Student: What is the target, and where does the binder sit?

Tutor: It is uL24, a protein of the large ribosomal subunit, from Gammaproteobacteria. The site is a set of strands and adjoining loops, with a small nonpolar patch among charged residues.

Student: Here is the target sequence: MRKIRQEDQVIVIAGRDKGKRGEVVRVLDDDRLVVAGVNLVKKHQRANPQANQQGGILEREAPIHVSNVAIYNEESDRPDRVGIRVEDGRRVRYFKSDGSLVDGE

And the starting nanobody: DVQLVESGGGLVHPGGSLRLSCAASGRPISRYTVGWFRQAPGKDREFVAAIIRNDDSTYYADSVQGRFTISRDNDKNSVYLQMNSLKPEDTAVYYCAATLLVSTALLEEDFDYWGRGTQVTVSS

Predicted structure:
């Protein structure tokens, strides 16, 4: 079970976006994540009428490494860590600071 | 996970109108950037319109600008595509798709959740 999963709330703990929070959109195979609103890069894109694509300068979330983020505990309003335990025969994720469930809401 | 179901497709004469609906379940639609894509027979799937999760700003393909309007109704957990002044070249299967991204470079590969599509046929 991965500790950081799609749709988790995370906070950036290193790099240019340090302190920004966002939801994990995608978990990539090489320990990278795409996080909504984080690591936006500008991409100059020409219009392509055959593909019906808009042109101009566009922004796009670029992947960031998992080591640059931490799970965000919204109840305590702080970065946290993920633990894994067994409840009712199922593995569940919990916030290490207070034992509450990451997925239990 | 969010599940998306499109409806509202059908047969319409040129110049007519249709309203497509994208009903979400499992998660609130308000959390997502929602896009409409379409695929005509023998062609690649193409972007039609999008509404961005953070500010509800809207973007349209040049071929539909001024004729189509995307809107969001969070109370009904749905996104709509109002299609006016329809043309035979609008004939396609229309897909609703959702992403947590806030970016404006919305390629089909950026969307993680897809509906099964609804057929729109514009025929004289």
């Amino acid at each position: 079970m991965r500790k950081i999963r799609q749709e988790d709330q995370v906070i950036v703990i290193a790099g240019r976006d340090k302190g920004k929070r966002g939801e994990v959109v995608r978990v990539l195979d090489d320990d990278r994540l795409v996080v909504a609103g984080v690591n936006l890069v500008k991409k100059h894109q020409r219009a392509n009428p055959q593909a019906n694509q808009q042109g101009g300068i566009l922004e796009r979330e670029a992947p960031i490494h998992v080591s640059n983020v931490a799970i965000y505990n919204e109840e305590s309003d702080r970065p946290d860590r993920v633990g894994i335990r067994v409840e009712d025969g199922r593995r569940v994720r919990y916030f290490k600071s207070d034992g509450s469930l990451v997925d239990g809401e | 996970d969010v599940q998306l179901v499109e409806s509202g497709g059908g047969l319409v004469h040129p110049g007519g109108s249709l309203r497509l609906s994208c009903a979400a379940s499992g998660r609130p639609i308000s959390r997502y950037t929602v896009g409409w894509f379409r695929q005509a027979p023998g062609k690649d799937r193409e972007f039609v319109a999008a509404i961005i999760r953070n500010d509800d700003s809207t973007y349209y393909a040049d071929s539909v600008q001024g004729r189509f309007t995307i809107s969001r109704d969070n109370d009904k957990n749905s996104v709509y595509l109002q299609m006016n002044s329809l043309k035979p070249e609008d004939t396609a299967v229309y897909y609703c798709a959702a992403t947590l991204l806030v970016s404006t470079a919305l390629l089909e590969e950026d969307f993680d959740y897809w509906g099964r599509g609804t057929q729109v046929t514009v025929s004289s």

How should I read the results?

Tutor: Every structure and every effect on binding here is computed, not measured. Numbering runs sequentially along each chain, without an antibody scheme. Each variant is compared with the best design so far.

Student: First comes L101W + V102L, in CDR3. Leu101 touches the target's Val25 and Glu61, and Val102's backbone hydrogen-bonds to that glutamate.

Tutor: The pair is expected to enhance affinity and is carried forward. Trp101 also reaches the target's Val34 and Arg60, while Leu102 keeps the backbone bond and meets target Gly37. More surface is probably buried, though neither mutation can be credited alone.

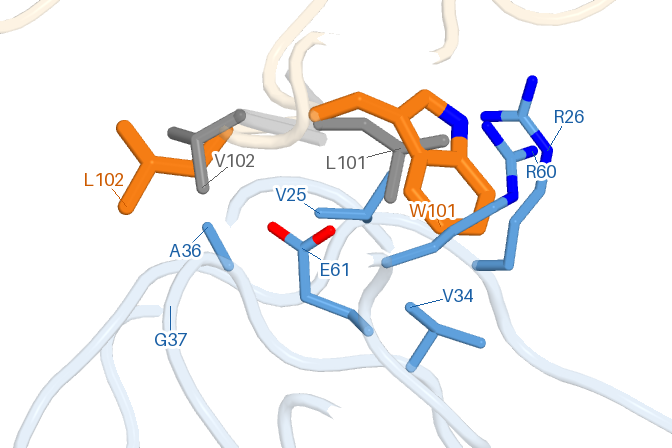
L101W + V102L near target Val25, Val34, Gly37, Arg60 and Glu61, with old side chains gray, new ones orange and target residues blue. Dashes in these pictures mark polar contacts in a single prediction; a bond that most other predictions lack is treated as absent in the text.

Student: What about W101V, replacing the ring that lies against target Val25, Val34, Arg60 and Glu61?

Tutor: It is expected to reduce affinity sharply, and no reliable complex emerges. Valine is probably too short to span that patch.

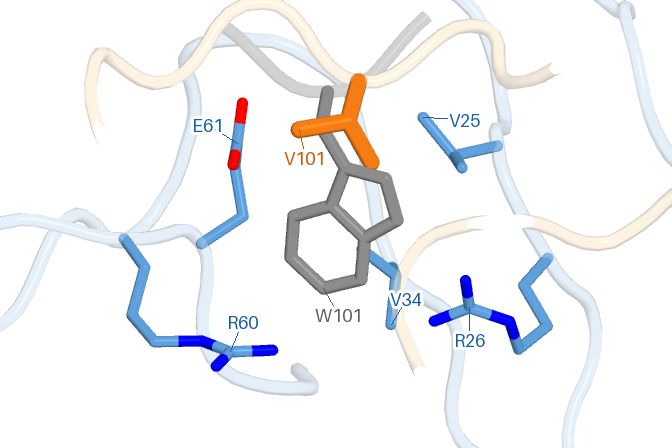
W101V beside target Val25, Val34, Arg60 and Glu61.

Student: And L100W + L107F? Leu100 rests against target Glu7, Glu23 and Val25; Leu107 only grazes target Gln45, Asn48 and Gln53.

Tutor: A large loss of affinity is predicted, with the binder's placement uncertain. Tryptophan may crowd the space at 100, but Phe107 could also be responsible.

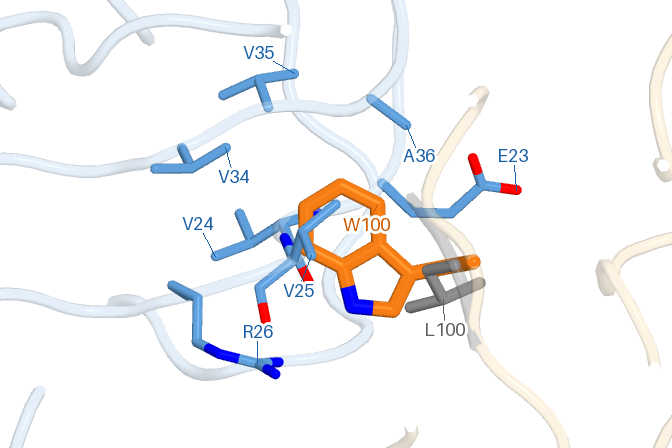
L100W laid onto the earlier design's pose, near target Glu23, Val25 and Val34.

Student: L106M + Y113N? Leu106's backbone bonds to target Gln53, and Tyr113 leans on and hydrogen-bonds to target Glu7.

Tutor: This variant is expected to reduce affinity. It has no dependable pose, so the contacts cannot say which mutation matters.

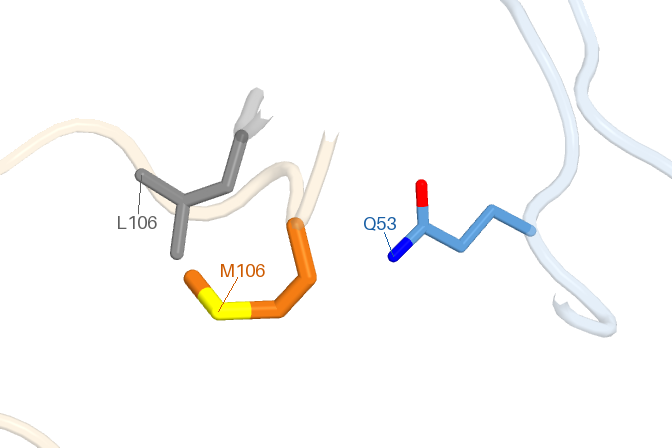
L106M beside target Gln53.

Student: R27G + E109D? Arg27, in CDR1, forms a salt bridge with target Glu7, and Glu109's backbone bonds to target Arg26.

Tutor: Predicted affinity is essentially unchanged, so neither is kept. Gly27 loses contact, but the binder's Arg31 now pairs with Glu7, perhaps compensating. Asp109 retains the backbone bond, which needs no particular side chain.

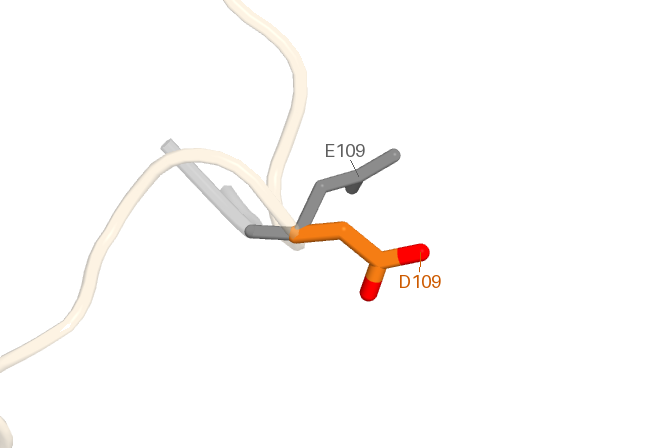
E109D, with no target residue close enough to be drawn.

Student: W101M + S103K? Trp101 covers the target's valine patch, and Ser103 touches target Arg60, with a backbone bond to Glu61.

Tutor: Affinity is expected to fall, and the docking becomes uncertain. Methionine lacks a broad flat face, and lysine brings positive charge near Arg60; either might hurt.

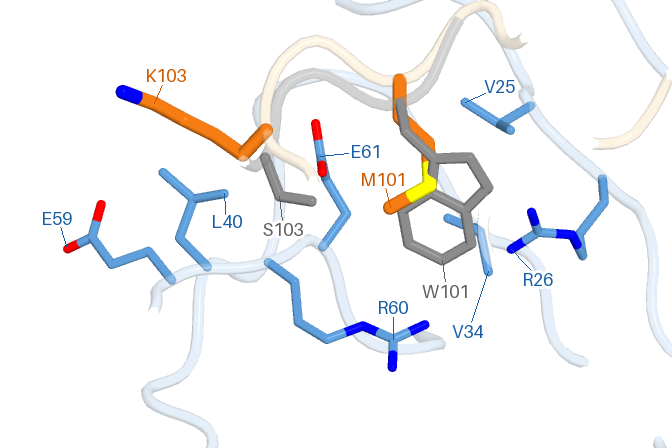
W101M + S103K near target Val25, Val34, Arg60 and Glu61.

Student: Y32K + D112H? Tyr32 hydrogen-bonds to target Glu7, while Asp112 bonds to target Gln6 and forms a salt bridge with Arg26.

Tutor: Together they are expected to reduce affinity greatly, leaving no trustworthy pose. Losing the negative charge facing Arg26 is a plausible cause, as is losing the tyrosine.

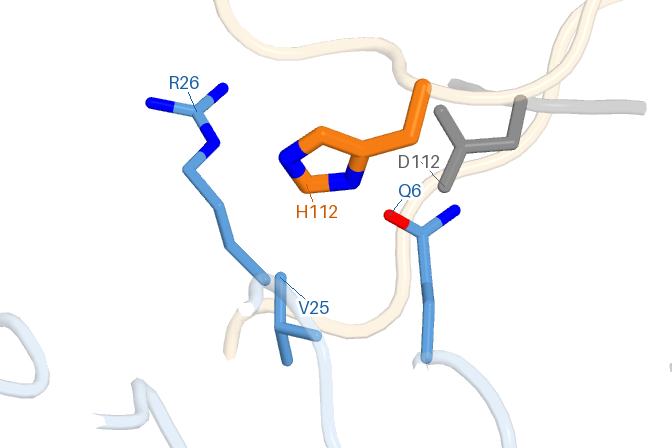
D112H near target Gln6, Val25 and Arg26.

Student: L102V + Y113E? Leu102 touches target Gly37 and bonds to Glu61 through its backbone; Tyr113 engages target Glu7.

Tutor: Little change in affinity is expected, and the best design so far stands. Val102 meets target Ala36 and Gly37, while Glu113 has no steady partner. New bonds from the binder's Ser103 and Thr104 to the backbone of target Glu59 may offset the contacts lost around Glu7.

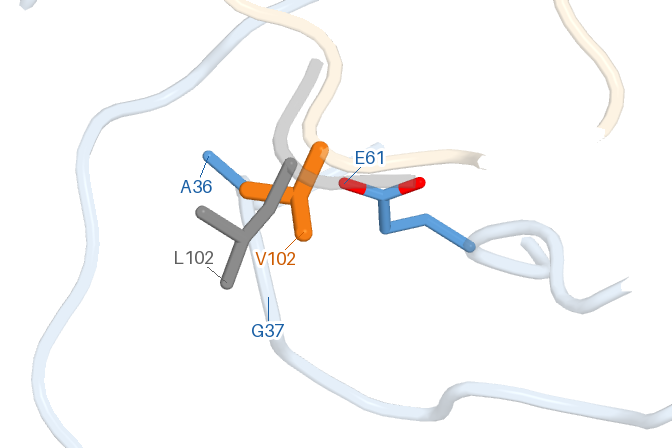
L102V beside target Ala36, Gly37 and Glu61.

Student: What does L102F do to that same leucine over target Gly37?

Tutor: It is expected to enhance affinity and joins the best design so far. Phe102 covers target Ala36 and Gly37 and keeps the backbone bond to Glu61. Such small residues leave an exposed surface that probably suits a flat ring.

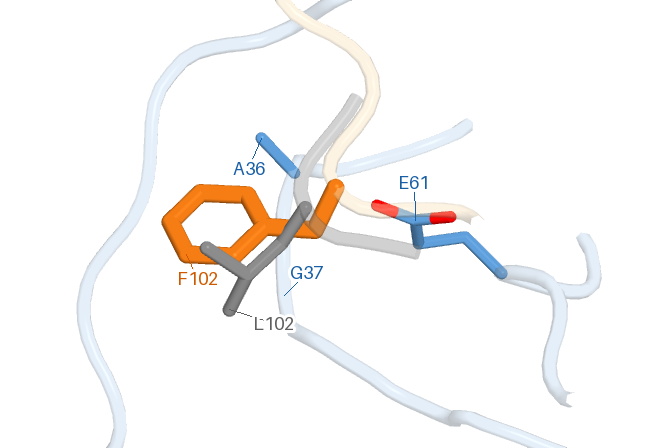
L102F beside target Ala36, Gly37 and Glu61.

Student: L100Y + A105Y? Leu100 now touches target Glu7 and Glu23; Ala105 touches target Leu58, with a backbone bond to Arg60.

Tutor: Predicted affinity drops steeply, and no pose is convincing. Both variants with a ring at 100 fare badly, suggesting limited room, though each carries a second bulky mutation.

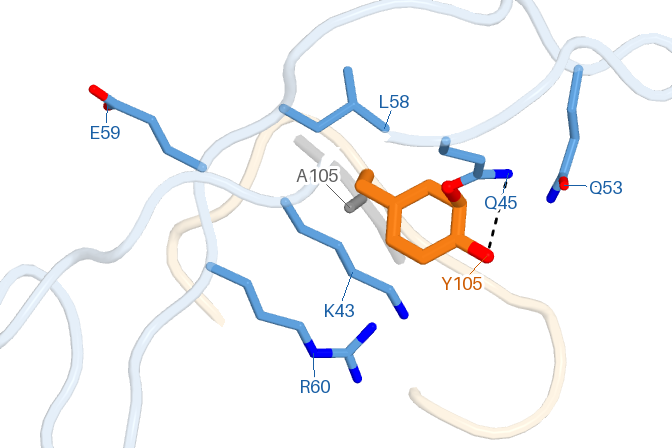
A105Y near target Gln53, Leu58, Glu59 and Arg60.

Student: W101F? The tryptophan still spans target Val25, Val34, Arg60 and Glu61.

Tutor: Here it is expected to reduce affinity. Phe101 holds both valines and meets target Arg26, but loses Arg60 and Glu61. In this setting the smaller ring seems to cover only part of the patch.

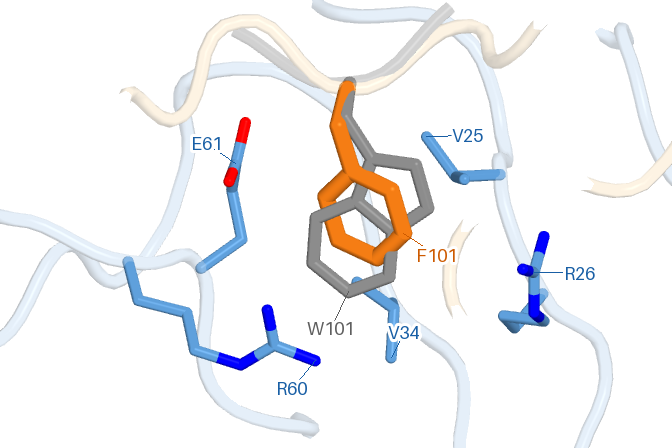
W101F among target Val25, Arg26, Val34, Arg60 and Glu61.

Student: P28S? This CDR1 proline has no lasting contact with the target.

Tutor: The prediction shows no real change in affinity, and proline stays. Serine makes no steady contact either, which probably explains the indifference.

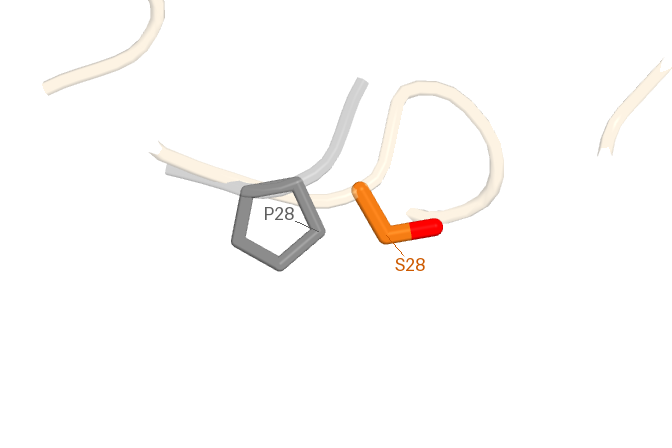
P28S, with no target residue near enough to be drawn.

Student: T104V + D110Y? Thr104 pairs backbone to backbone with target Glu59. Asp110 has a salt bridge to target Arg60 and a backbone bond to Arg26.

Tutor: They are expected to reduce affinity severely, with no reliable docking. Tyrosine cannot replace the charge facing Arg60, although Val104 may contribute too.

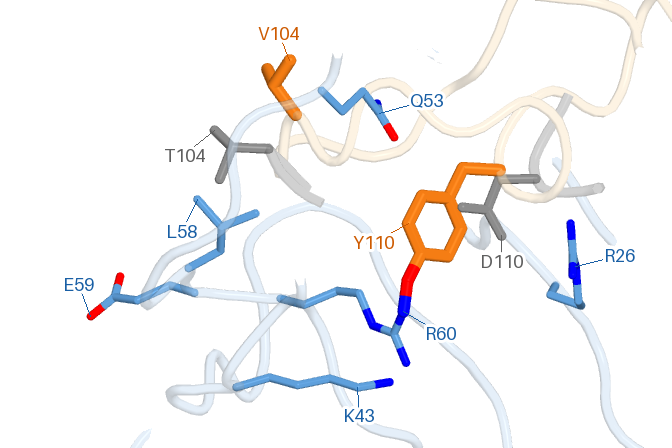
T104V + D110Y near target Arg26, Glu59 and Arg60.

Student: F102S, where the ring covers target Ala36 and Gly37?

Tutor: Weaker binding is predicted. Ser102 hydrogen-bonds to target Glu61 but leaves both small residues uncovered, and that bond apparently cannot repay the lost packing.

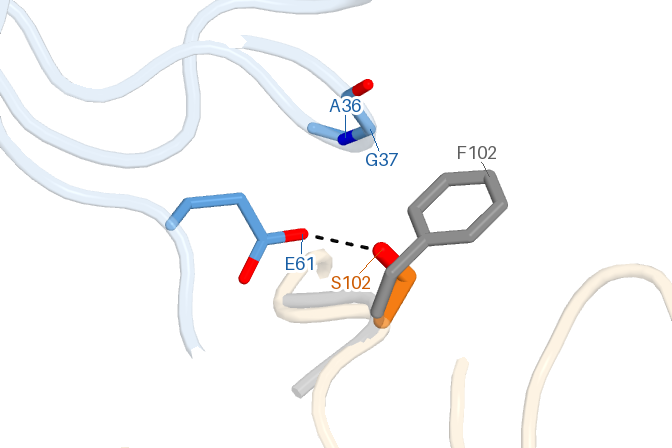
F102S beside target Ala36, Gly37 and Glu61.

Student: D110W alone, at the aspartate engaging target Arg26 and Arg60?

Tutor: This is expected to reduce affinity drastically, and the complex becomes uncertain. The single mutation shows that position 110 is sensitive, probably because it needs negative charge, little bulk, or both.

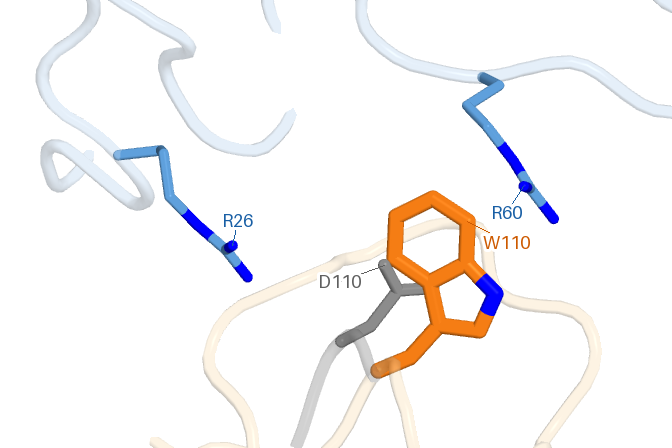
D110W beside target Arg26 and Arg60.

Student: F111Y? Phe111 only brushes target Arg26.

Tutor: The mutation is expected to enhance affinity, so it is kept. Tyr111 still hardly reaches Arg26, and its own contacts don't explain the gain. However, the binder's Ser103 gains hydrogen bonds to target Arg60 and Glu61, and Thr104's backbone bonds to Arg60, so the hydroxyl may help position CDR3.

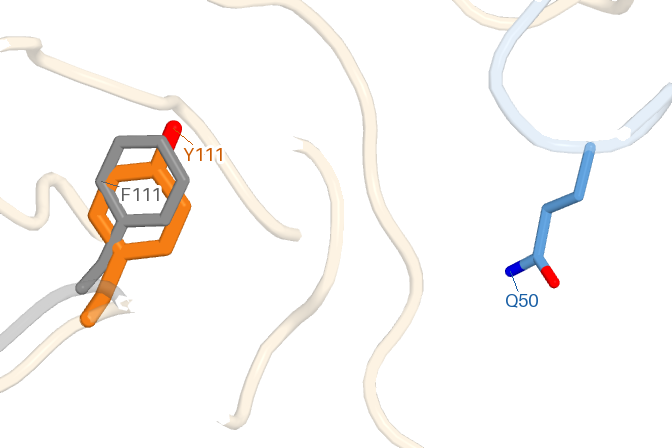
F111Y near target Gln50.

Student: L106F + Y111D? Leu106 rests on target Gln53, and Tyr111 skims target Arg26.

Tutor: Expected affinity falls a long way, without a credible pose. The ring at 111 may support the loop's shape, but Phe106 could also crowd its site.

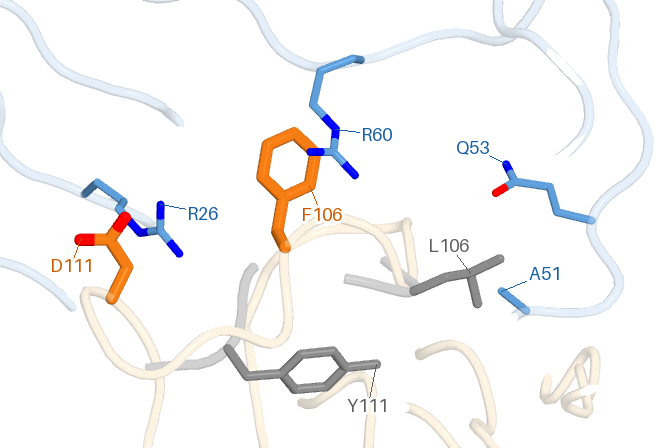
L106F + Y111D laid onto the earlier design's pose, near target Arg26, Ala51, Gln53 and Arg60.

Student: F102L, with Tyr111 present? Phe102 still lies across target Ala36 and Gly37.

Tutor: Leucine is expected to reduce affinity. It touches Ala36 but not Gly37, and the binder's Ser103 and Thr104 lose the bonds they gained with Tyr111. Again, the ring seems the better fit.

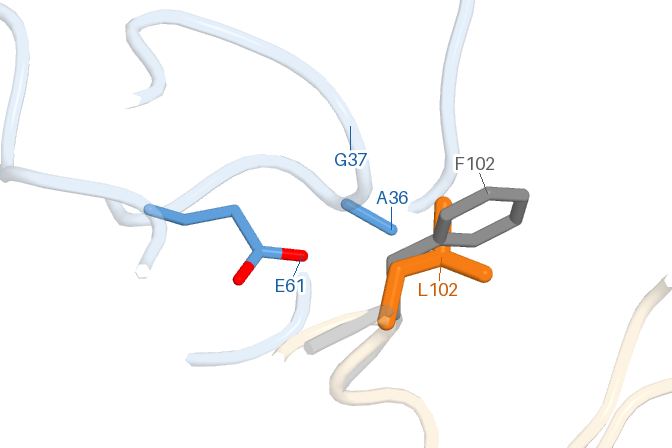
F102L beside target Ala36, Gly37 and Glu61.

Student: N54S + W101F? Asn54, in CDR2, has no steady target contact, and Trp101 spans target Val25, Val34, Arg60 and Glu61.

Tutor: This combination is expected to enhance affinity and is kept. Ser54 makes no steady contact, but Phe101 now holds all four partners and adds target Arg26. Since W101F alone fared worse before, Tyr111, Ser54 or both may help seat the ring; no variant separates these possibilities.

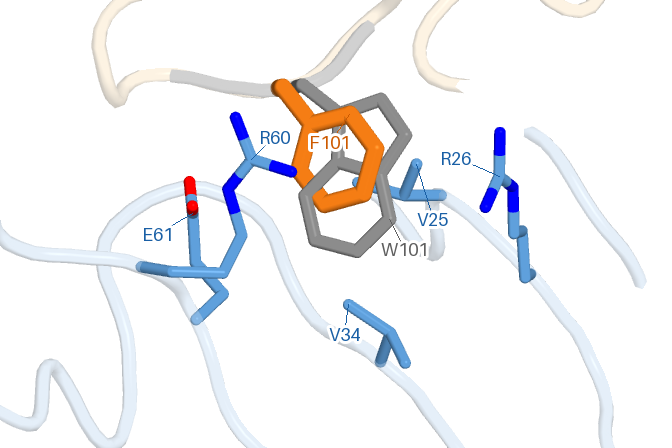
W101F among target Val25, Arg26, Val34, Arg60 and Glu61.

Student: Which design is best overall?

Tutor: That last variant, carrying N54S + L101F + V102F + F111Y relative to the start. It is expected to enhance affinity greatly, and its interface is modelled with confidence.

Its sequence is: DVQLVESGGGLVHPGGSLRLSCAASGRPISRYTVGWFRQAPGKDREFVAAIIRSDDSTYYADSVQGRFTISRDNDKNSVYLQMNSLKPEDTAVYYCAATLFFSTALLEEDYDYWGRGTQVTVSS

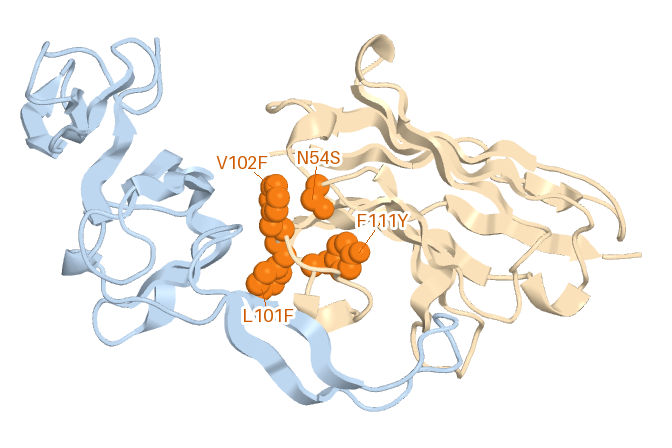
The whole final complex, with the target pale blue, the binder pale orange and side chains that differ from the start as orange spheres.

Student: So what does this target want from a binder?

Tutor: The predictions favor a CDR3 with two adjacent aromatic rings. One, at 101, covers target Val25 and Val34 and reaches Arg60 and Glu61; whether tryptophan or phenylalanine does better depends on the other mutations. The second, Phe102, lies over target Ala36 and Gly37.

Around them, the favored binder pairs Asp110 with target Arg60 and Asp112 with target Arg26. Its Ser103 and Thr104 hydrogen-bond to the strand carrying Arg60, perhaps helped by Tyr111. Binder Arg31 and Arg53 meet target Glu23, while the contacts of Arg27 and Tyr113 with target Glu7 appear more replaceable.

The predictions argue against valine at 101, serine or leucine in place of Phe102, and bulky aromatics at 110. Rings at 100 and replacements of Asp112 also look risky, though that evidence comes only from paired mutations.